A cysteine sits at the end of a helix, surrounded by leucines, on the surface of a bacterial PemK-like family protein. This mostly hydrophobic patch, edged with a loop and a few positive charges, is the target site for an 80-residue minibinder. Every structure and binding effect described here is computed, and nothing has been measured.

The target sequence: MSKRPTLKLPGQAPQKSPPTSGTTNSTPLPRRGDVLNYVFLFAREAQAGRDEGVKARPVMVMAVVGRRVTVMPLTTKGDDKPASSLAIPAPVASAMGLGGNTGSSLVPGELNAFEWVGHDLRPIDKTGSFLFGRCTPGFFATALDACLHIKPLSRD

The starting binder: MTPKEKAKEDYKKLKKEIEELLKKKGEDEPPFPYSFLFEAFEAEDPDAIEDALDVLALMPDPEFKEKLKELLERFLKITQ

Predicted complex (target, then binder):
């Protein structure tokens, strides 16, 4: 019997194992308020004909139904802030895993919806985690109220 | 007809009524939170339905709020 390992990382295409035949999605579902690293697609980008977002950014989970997750994006350094943006207080930014950066805002005028885990989650570090942190309850409720009447963009 | 089947029938009628009103207001697809409320009920996910009730409480418009609340609560009661 050959015992030769065939997986090599540098300079070769990776070999992928197929999923097992059982239920195999072992990644736990997120909770409302969780902040994930996700390639968000803005409405203006979709209207311009894009089917992929430009870059990964922090997003907050607003709703979970079965395996369907709805997320709200945060601004990153250098972004223009829409008029509807919600400034994130420093203690809330710290809880969300944003390193105390008070320059980030929530963008409640934009939502994406996708089936967990999807293809747009991105690891934040070498552990493979997607999770930055979790919003505080009071600020989450403010964000939830601010996104009423927004049409989520389906990513599936 | 079972109580669950009755609740689903009542839901279907209410959803259609809401969608027709939203279309008259220029909304071709239901916006959040209606989209979330509909998904929660159709998935028959009790945790999502409880979260949907929290969202519904924030809505200022009473027109469908009480009907949706009664229906979501009825469904939870049936599934206990």
């Amino acid at each position: 019997m050959s015992k030769r390992p065939t997986l090599k990382l540098p300079g070769q295409a990776p070999q992928k194992s197929p999923p097992t035949s059982g239920t195999t999605n072992s990644t736990p579902l997120p909770r409302r308020g969780d902040v994930l690293n996700y390639v968000f697609l803005f409405a203006r980008e979709a209207q311009a004909g894009r089917d992929e977002g430009v870059k990964a950014r922090p997003v907050m989970v607003m709703a979970v139904v079965g395996r369907r997750v709805t997320v709200m994006p945060l601004t990153t350094k250098g972004d223009d802030k829409p008029a509807s943006s919600l400034a994130i207080p420093a203690p809330v930014a710290s809880a969300m895993g944003l390193g105390g950066n008070t320059g980030s805002s929530l963008v409640p005028g934009e939502l994406n919806a996708f089936e967990w885990v999807g293809h747009d989650l991105r690891p934040i570090d070498k552990t493979g985690s997607f999770l930055f942190g979790r919003c505080t309850p009071g600020f989450f409720a403010t964000a939830l109220d601010a996104c009423l009447h927004i049409k989520p963009l389906s990513r599936d | 007809m079972t109580p669950k089947e009755k609740a689903k029938e009542d839901y279907k009628k209410l959803k259609k009524e809401i969608e027709e009103l939203l279309k008259k207001k220029g909304e071709d697809e239901p916006p959040f939170p209606y989209s979330f409320l509909f998904e929660a009920f159709e998935a028959e996910d009790p945790d999502a339905i409880e979260d949907a009730l929290d969202v519904l409480a924030l809505m200022p418009d009473p027109e469908f709020k009480e009907k949706l609340k009664e229906l979501l609560e009825r469904f939870l009661k049936i599934t206990q």

In the starting model, the binder's second helix places Phe32 beside that cysteine, the target's Cys147, and lays Phe36 over the target's Ala63 and Val65. Its third helix brings Val55 and Leu58 against the target's Leu144, while Asp51 and Asp54 pair with the target's Arg32. A script picks the replacements, and each candidate is built from and compared with the current lead, initially the starting binder.

## A hydroxyl on the ring

What happens with Glu29Gln/Phe32Tyr? The binder's Glu29, in a loop, only grazes the target's Lys151. Phe32 nestles among the target's Leu111, Leu144, Cys147, Leu148 and Pro152, and its backbone hydrogen-bonds to those of His149 and Ile150.

The candidate is inferior by the score, and it has no reliable pose from which to read contacts. Tyrosine's hydroxyl may be hard to accommodate in such a greasy pocket, but the loop also loses a charge, so the two effects cannot be separated.

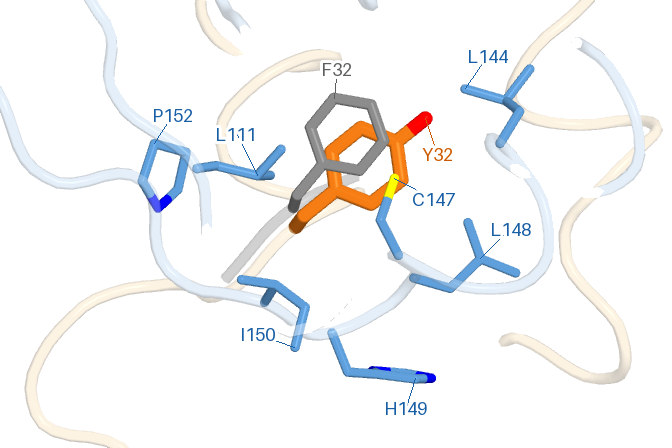
Phe32Tyr laid onto the earlier pose near the target's Leu111, Cys147 and Leu148, with the old side chain gray, the new one orange and target residues blue. Only one of the repeated predictions is pictured each time, with dashes for its possible hydrogen bonds; the text counts only contacts that most of the models share.

## Glycine and asparagine

How does Pro31Gly/Phe32Asn fare? The binder's Pro31 rests against the target's His149 and Lys151, just ahead of Phe32 in its pocket.

The modelled interaction gets weaker, and again the binder cannot be placed with confidence. Glycine probably loosens the loop, while asparagine offers a small polar group to hydrophobic surroundings. Either could be responsible.

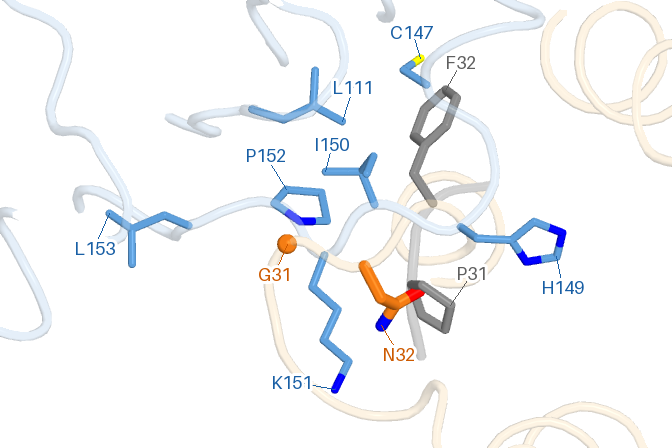
Pro31Gly/Phe32Asn laid onto the earlier pose, near the target's Leu111, Cys147, His149 and Lys151.

## Serine on the second helix

Does Ala40Ser make a difference? The binder's Ala40 makes only glancing contact with the target's Val65.

The score is essentially unchanged, and the starting binder remains the current lead. Serine brushes Val65 just as lightly, which suggests that either small side chain fits at this edge.

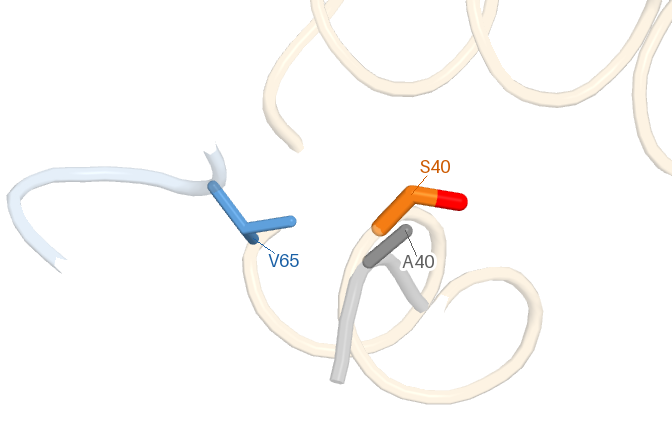
Ala40Ser beside the target's Val65.

## A charge in the pocket

What about Glu29Gln/Phe32Lys? These replace the binder's loop glutamate, which skims the target's Lys151, and the ring held between the target's Leu111, Cys147 and their neighbors.

The pair is predicted to weaken binding and is dropped. No dependable pose emerges. Burying a lysine's charge among hydrophobic residues is likely to be costly, although Glu29Gln again prevents a clean attribution.

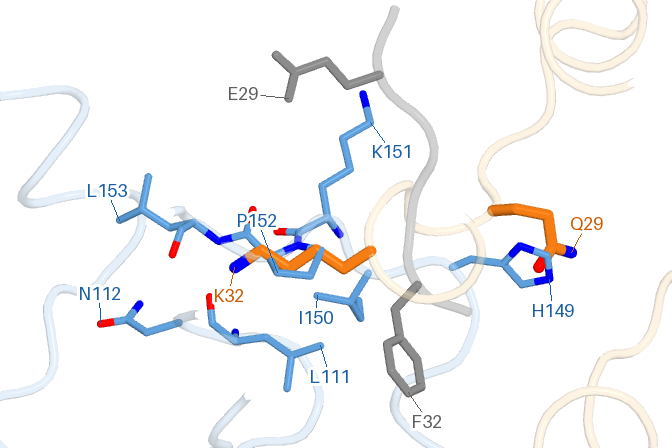
Glu29Gln/Phe32Lys laid onto the earlier pose, near the target's Leu111, Ile150, Lys151 and Pro152.

## Proline to alanine

What does Pro33Ala do? The binder's Pro33, near the start of the second helix, leans on the target's Leu148.

The modelled interaction gets much stronger, and this candidate becomes the current lead. Ala33 keeps the packing and adds a backbone hydrogen bond to Leu148. Next door, Phe32 trades its backbone bond with the target's His149 for one with Leu148, and its ring leaves Leu144 while reaching Ala63 and Thr70.

Proline has no amide hydrogen to donate, whereas alanine does. Freeing that group plausibly lets the start of the helix fasten onto the target's backbone and reseat the ring.

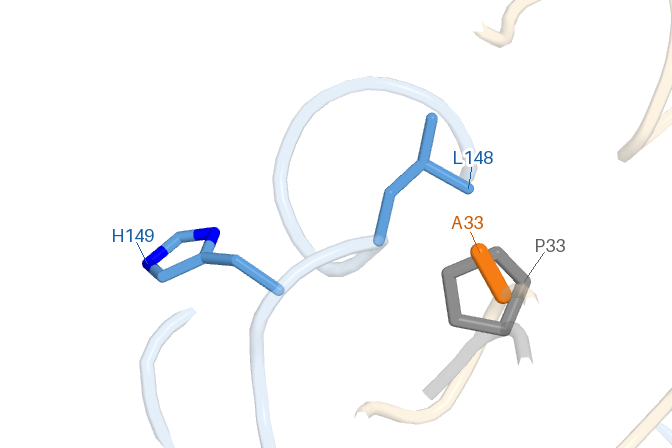
Pro33Ala beside the target's Leu148 and His149.

## A loop proline and a shorter acid

How does Pro30Ala/Glu39Asp compare? In the current lead, the binder's Pro30 just brushes the target's Lys151, and Glu39 lies against the target's Val65.

By the score, this candidate is far inferior. Ala30 now touches Leu148 and Asp39 still meets Val65. The binder's Pro31 and Phe32 pick up packing on Lys151 and Leu148 respectively, but its Glu27 loses a salt bridge to Lys151. The proline may have held the loop in a useful shape, though the shorter acid could also contribute.

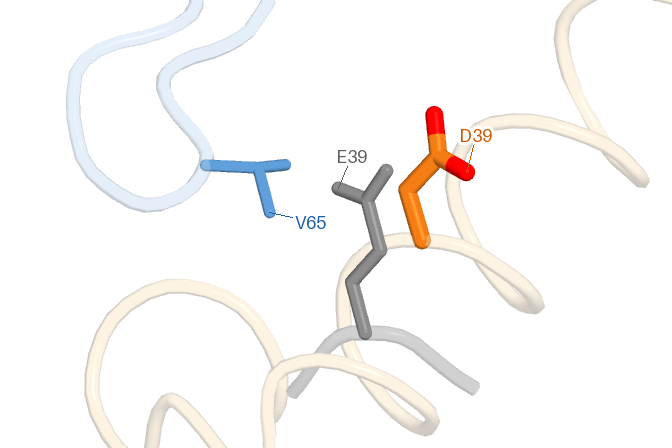
Glu39Asp beside the target's Val65, with the old binder laid onto the new pose.

## Leucine and serine in the helices

Can Phe41Leu/Ala52Ser affect the result? The binder's Phe41 is on the second helix and Ala52 on the third, and neither has steady contact with the target.

The pair is predicted to strengthen binding, so both replacements join Pro33Ala in the current lead. Neither new residue makes steady contact, leaving the gain unexplained by the interface. The helices may settle together differently, but neither replacement can be credited alone.

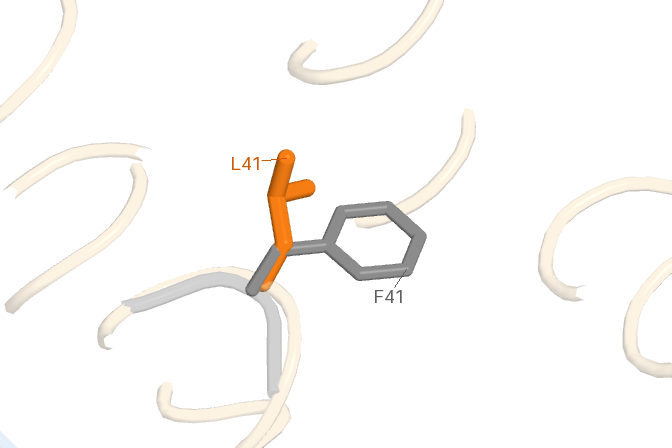
Phe41Leu, with the old binder laid onto the new pose and no target residue close enough to draw.

## A charge reversal with serine

What comes of Glu20Lys/Ala40Ser? The binder's Glu20 sits on the first helix without a regular partner on the target, while Ala40 grazes the target's Val65.

Predicted binding stays about level, and the pair is not kept. Lys20 finds no partner and Ser40 keeps the same faint touch, so the interface probably feels little of either.

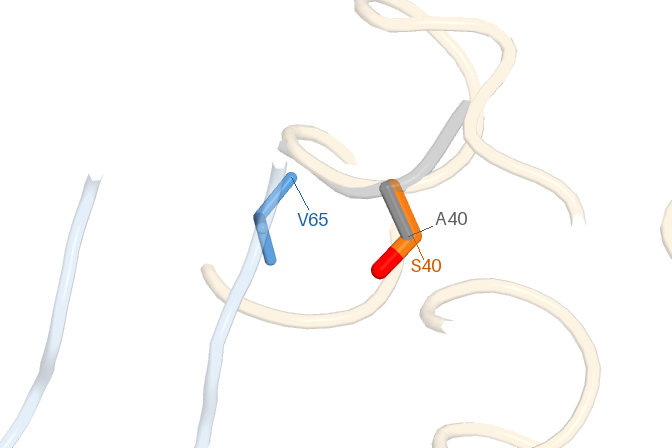
Ala40Ser, from the Glu20Lys/Ala40Ser candidate, next to the target's Val65.

## Lysine in a loop

Does Pro62Lys matter? The binder's Pro62 occupies a loop beyond the third helix and has no lasting contact with the target.

The candidate is roughly tied with the current lead, which stays in place. Lysine makes no steady contact either, and this loop appears to tolerate the loss of proline's rigidity.

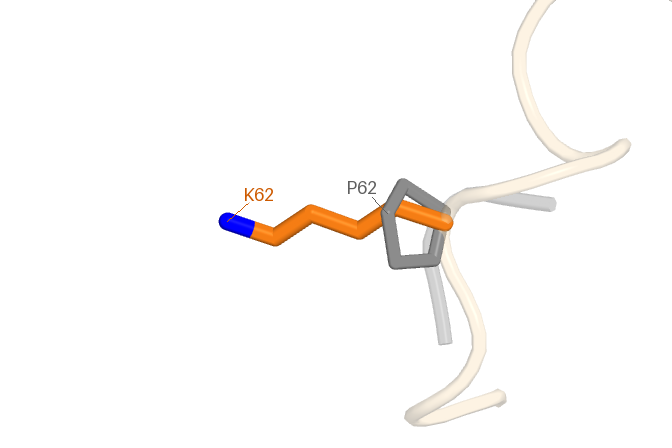
Pro62Lys, with no target residue near enough to show.

## The charge reversal alone

What does Glu20Lys do by itself? The glutamate being replaced, on the binder's first helix, does not engage the target.

The modelled interaction is about as strong as before, and the lysine is set aside. It too stays out of the interface, suggesting that the sign of this charge matters little.

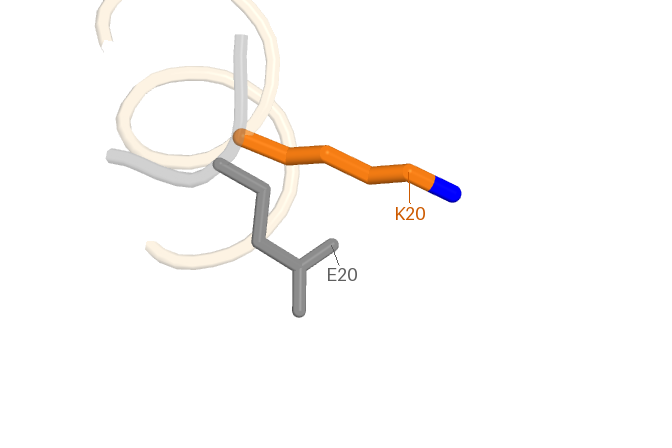
Glu20Lys, with no target residue within drawing range.

## Alanine to glycine

How does Ala33Gly behave? The binder's Ala33 both packs against the target's Leu148 and hydrogen-bonds to its backbone.

The score hardly moves, so alanine stays. Glycine gives up the packing but preserves the hydrogen bond. Taken with the proline comparison, this suggests that position 33 depends much more on an available backbone amide than on its side chain.

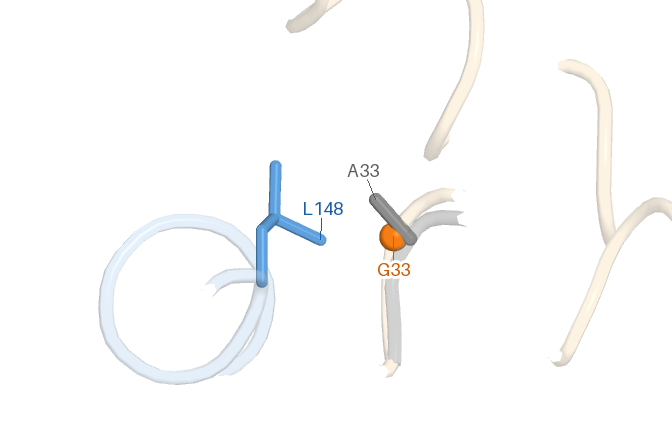
Ala33Gly beside the target's Leu148.

## A loop acid to serine

What follows from Asp28Ser? The binder's Asp28 lies in the loop before the second helix, in marginal contact with the target's Lys151.

No clear change in binding is predicted, and the current lead stands. Ser28 is equally peripheral. Despite the nearby lysine, this particular negative charge seems to contribute little.

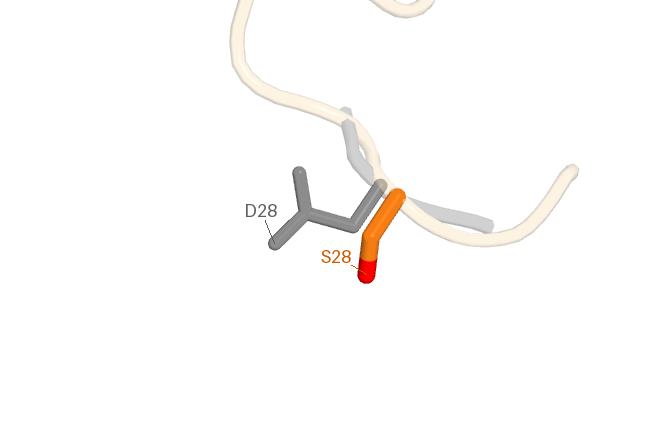
Asp28Ser, with no target residue close enough to appear.

## Valine in the pocket

What happens with Phe32Val alone? The binder's Phe32 now contacts the target's Ala63, Thr70, Leu111, Cys147 and Pro152, with backbone hydrogen bonds to Leu148 and Ile150.

The modelled interaction gets much weaker. Valine packs against Leu111, Cys147 and Leu148, but misses Ala63, Thr70 and Pro152 and loses the backbone bond to Leu148. The binder shifts, pulling Phe36 off Ala63 and Val65, and Glu39 off Val65. New loop contacts, including a salt bridge from the binder's Glu29 to the target's Arg68, do not compensate.

Hydrophobicity alone is evidently insufficient here. The ring's size and shape probably fill the pocket and position the rest of the helix.

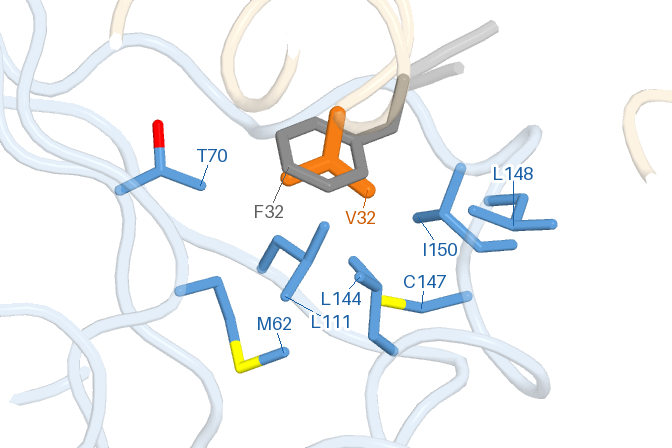
Phe32Val among the target's Thr70, Leu111, Leu144, Cys147, Leu148 and Ile150.

## Along the third helix

How does the interface respond to Asp51Glu/Leu58Asn? The binder's Asp51 packs against the target's Arg32 and forms a salt bridge with it. Leu58 covers the target's Pro5, Leu144 and Asp145.

This pair is predicted to weaken binding greatly. Glu51 keeps the salt bridge without the packing, and Asn58 merely skims Leu148. The pose moves: the binder's Phe32 leaves Pro152 and Phe36 leaves Ala63 and Val65, while Glu29 reaches Arg68, Pro152 and Ser154. Losing leucine's hydrophobic cover is a likely cause, but the longer acid may share the blame.

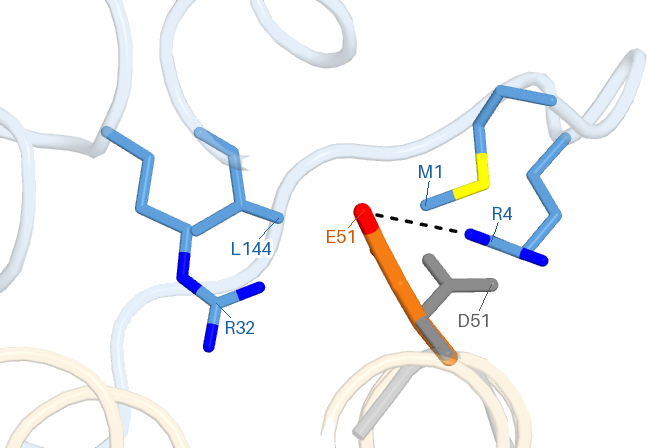
Asp51Glu near the target's Arg32 and Leu144, with the old binder laid onto the new pose.

## Methionine in the loop

What is the effect of Glu29Met? In the current lead, the binder's Glu29 rests against the target's Lys151.

The candidate proves far inferior by the score. Met29 has no steady contact, and the binder's Ala33 loses both its hydrogen bond and its packing with Leu148. Its Pro30, Pro31 and Phe32 gain contacts with the target's Leu148, Lys151 and Leu144 respectively. Glutamate beside the positive lysine may help keep the loop aligned for the backbone bond just downstream.

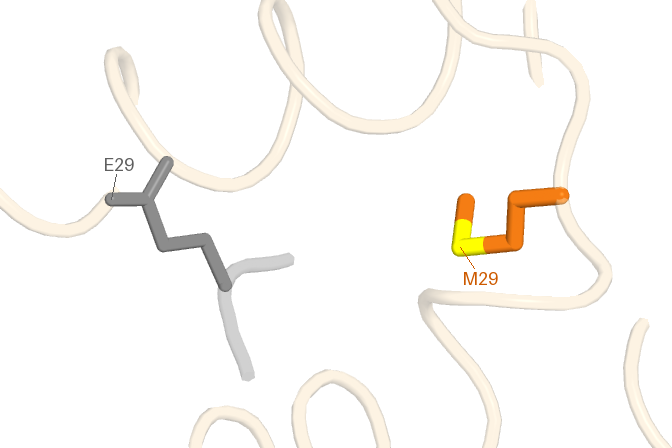
Glu29Met, with the old binder laid onto the new pose and no target residue near enough to draw.

## A pair of serines

What about Leu21Ser/Ala40Ser? The binder's Leu21, on the first helix, has no consistent target contact, and Ala40 sits at the fringe of the target's Val65.

The result is comparable to the current lead, and neither serine is adopted. Ser21 remains uninvolved and Ser40 still grazes Val65, which may be why predicted binding is insensitive to the pair.

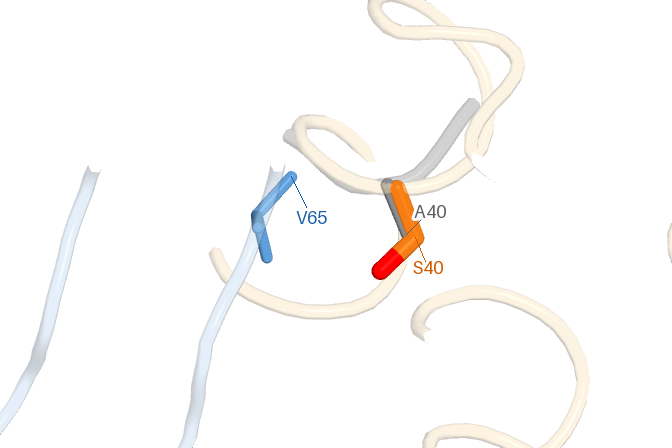
Ala40Ser, from the Leu21Ser/Ala40Ser candidate, alongside the target's Val65.

## A longer loop acid

Does Asp28Glu change anything? The binder's Asp28 has only a light touch on the target's Lys151.

The modelled interaction holds about steady, and aspartate is retained. Glu28 forms no regular contact despite its longer reach. As with serine here, the side chain seems to matter little.

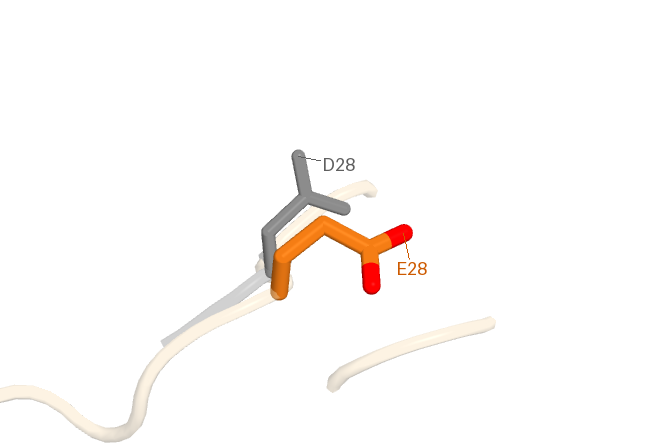
Asp28Glu, with no target residue close enough to display.

## What the target wants

The best design overall carries Pro33Ala/Phe41Leu/Ala52Ser. It is far superior to the start by the score, and its interface is modelled with confidence.

Its sequence: MTPKEKAKEDYKKLKKEIEELLKKKGEDEPPFAYSFLFEALEAEDPDAIEDSLDVLALMPDPEFKEKLKELLERFLKITQ

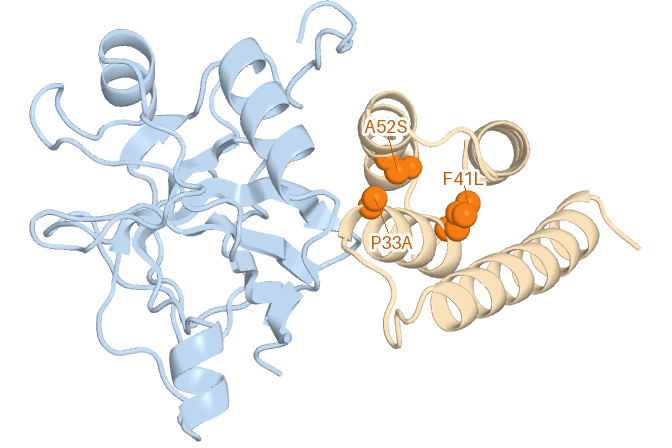
The whole final complex, with the target pale blue, the binder pale orange and side chains that differ from the start shown as orange spheres.

The predictions favor phenylalanine at binder position 32, filling the pocket around the target's Leu111 and Cys147. Position 33 should leave its backbone amide free for the target's Leu148, as alanine and glycine do. Ahead of them, the models favor keeping Glu29 against Lys151, in a loop where Glu27 supplies the salt bridge.

The rest of the modelled interface uses hydrophobic binder residues, with Phe36 and Ala48 on the target's Val65 and Val55 and Leu58 on its Leu144, plus the acids Asp51 and Asp54 facing Arg32. These assignments rest mainly on contacts, since none is tested alone. Leu41 and Ser52 are favored as a pair, while binder positions 20, 28, 40 and 62 tolerate the replacements tried.

The clearest things to avoid are proline at position 33, valine at 32 and methionine at 29. The predictions also disfavor the combinations that put polar or charged groups at 32, as well as Pro30Ala/Glu39Asp and Asp51Glu/Leu58Asn.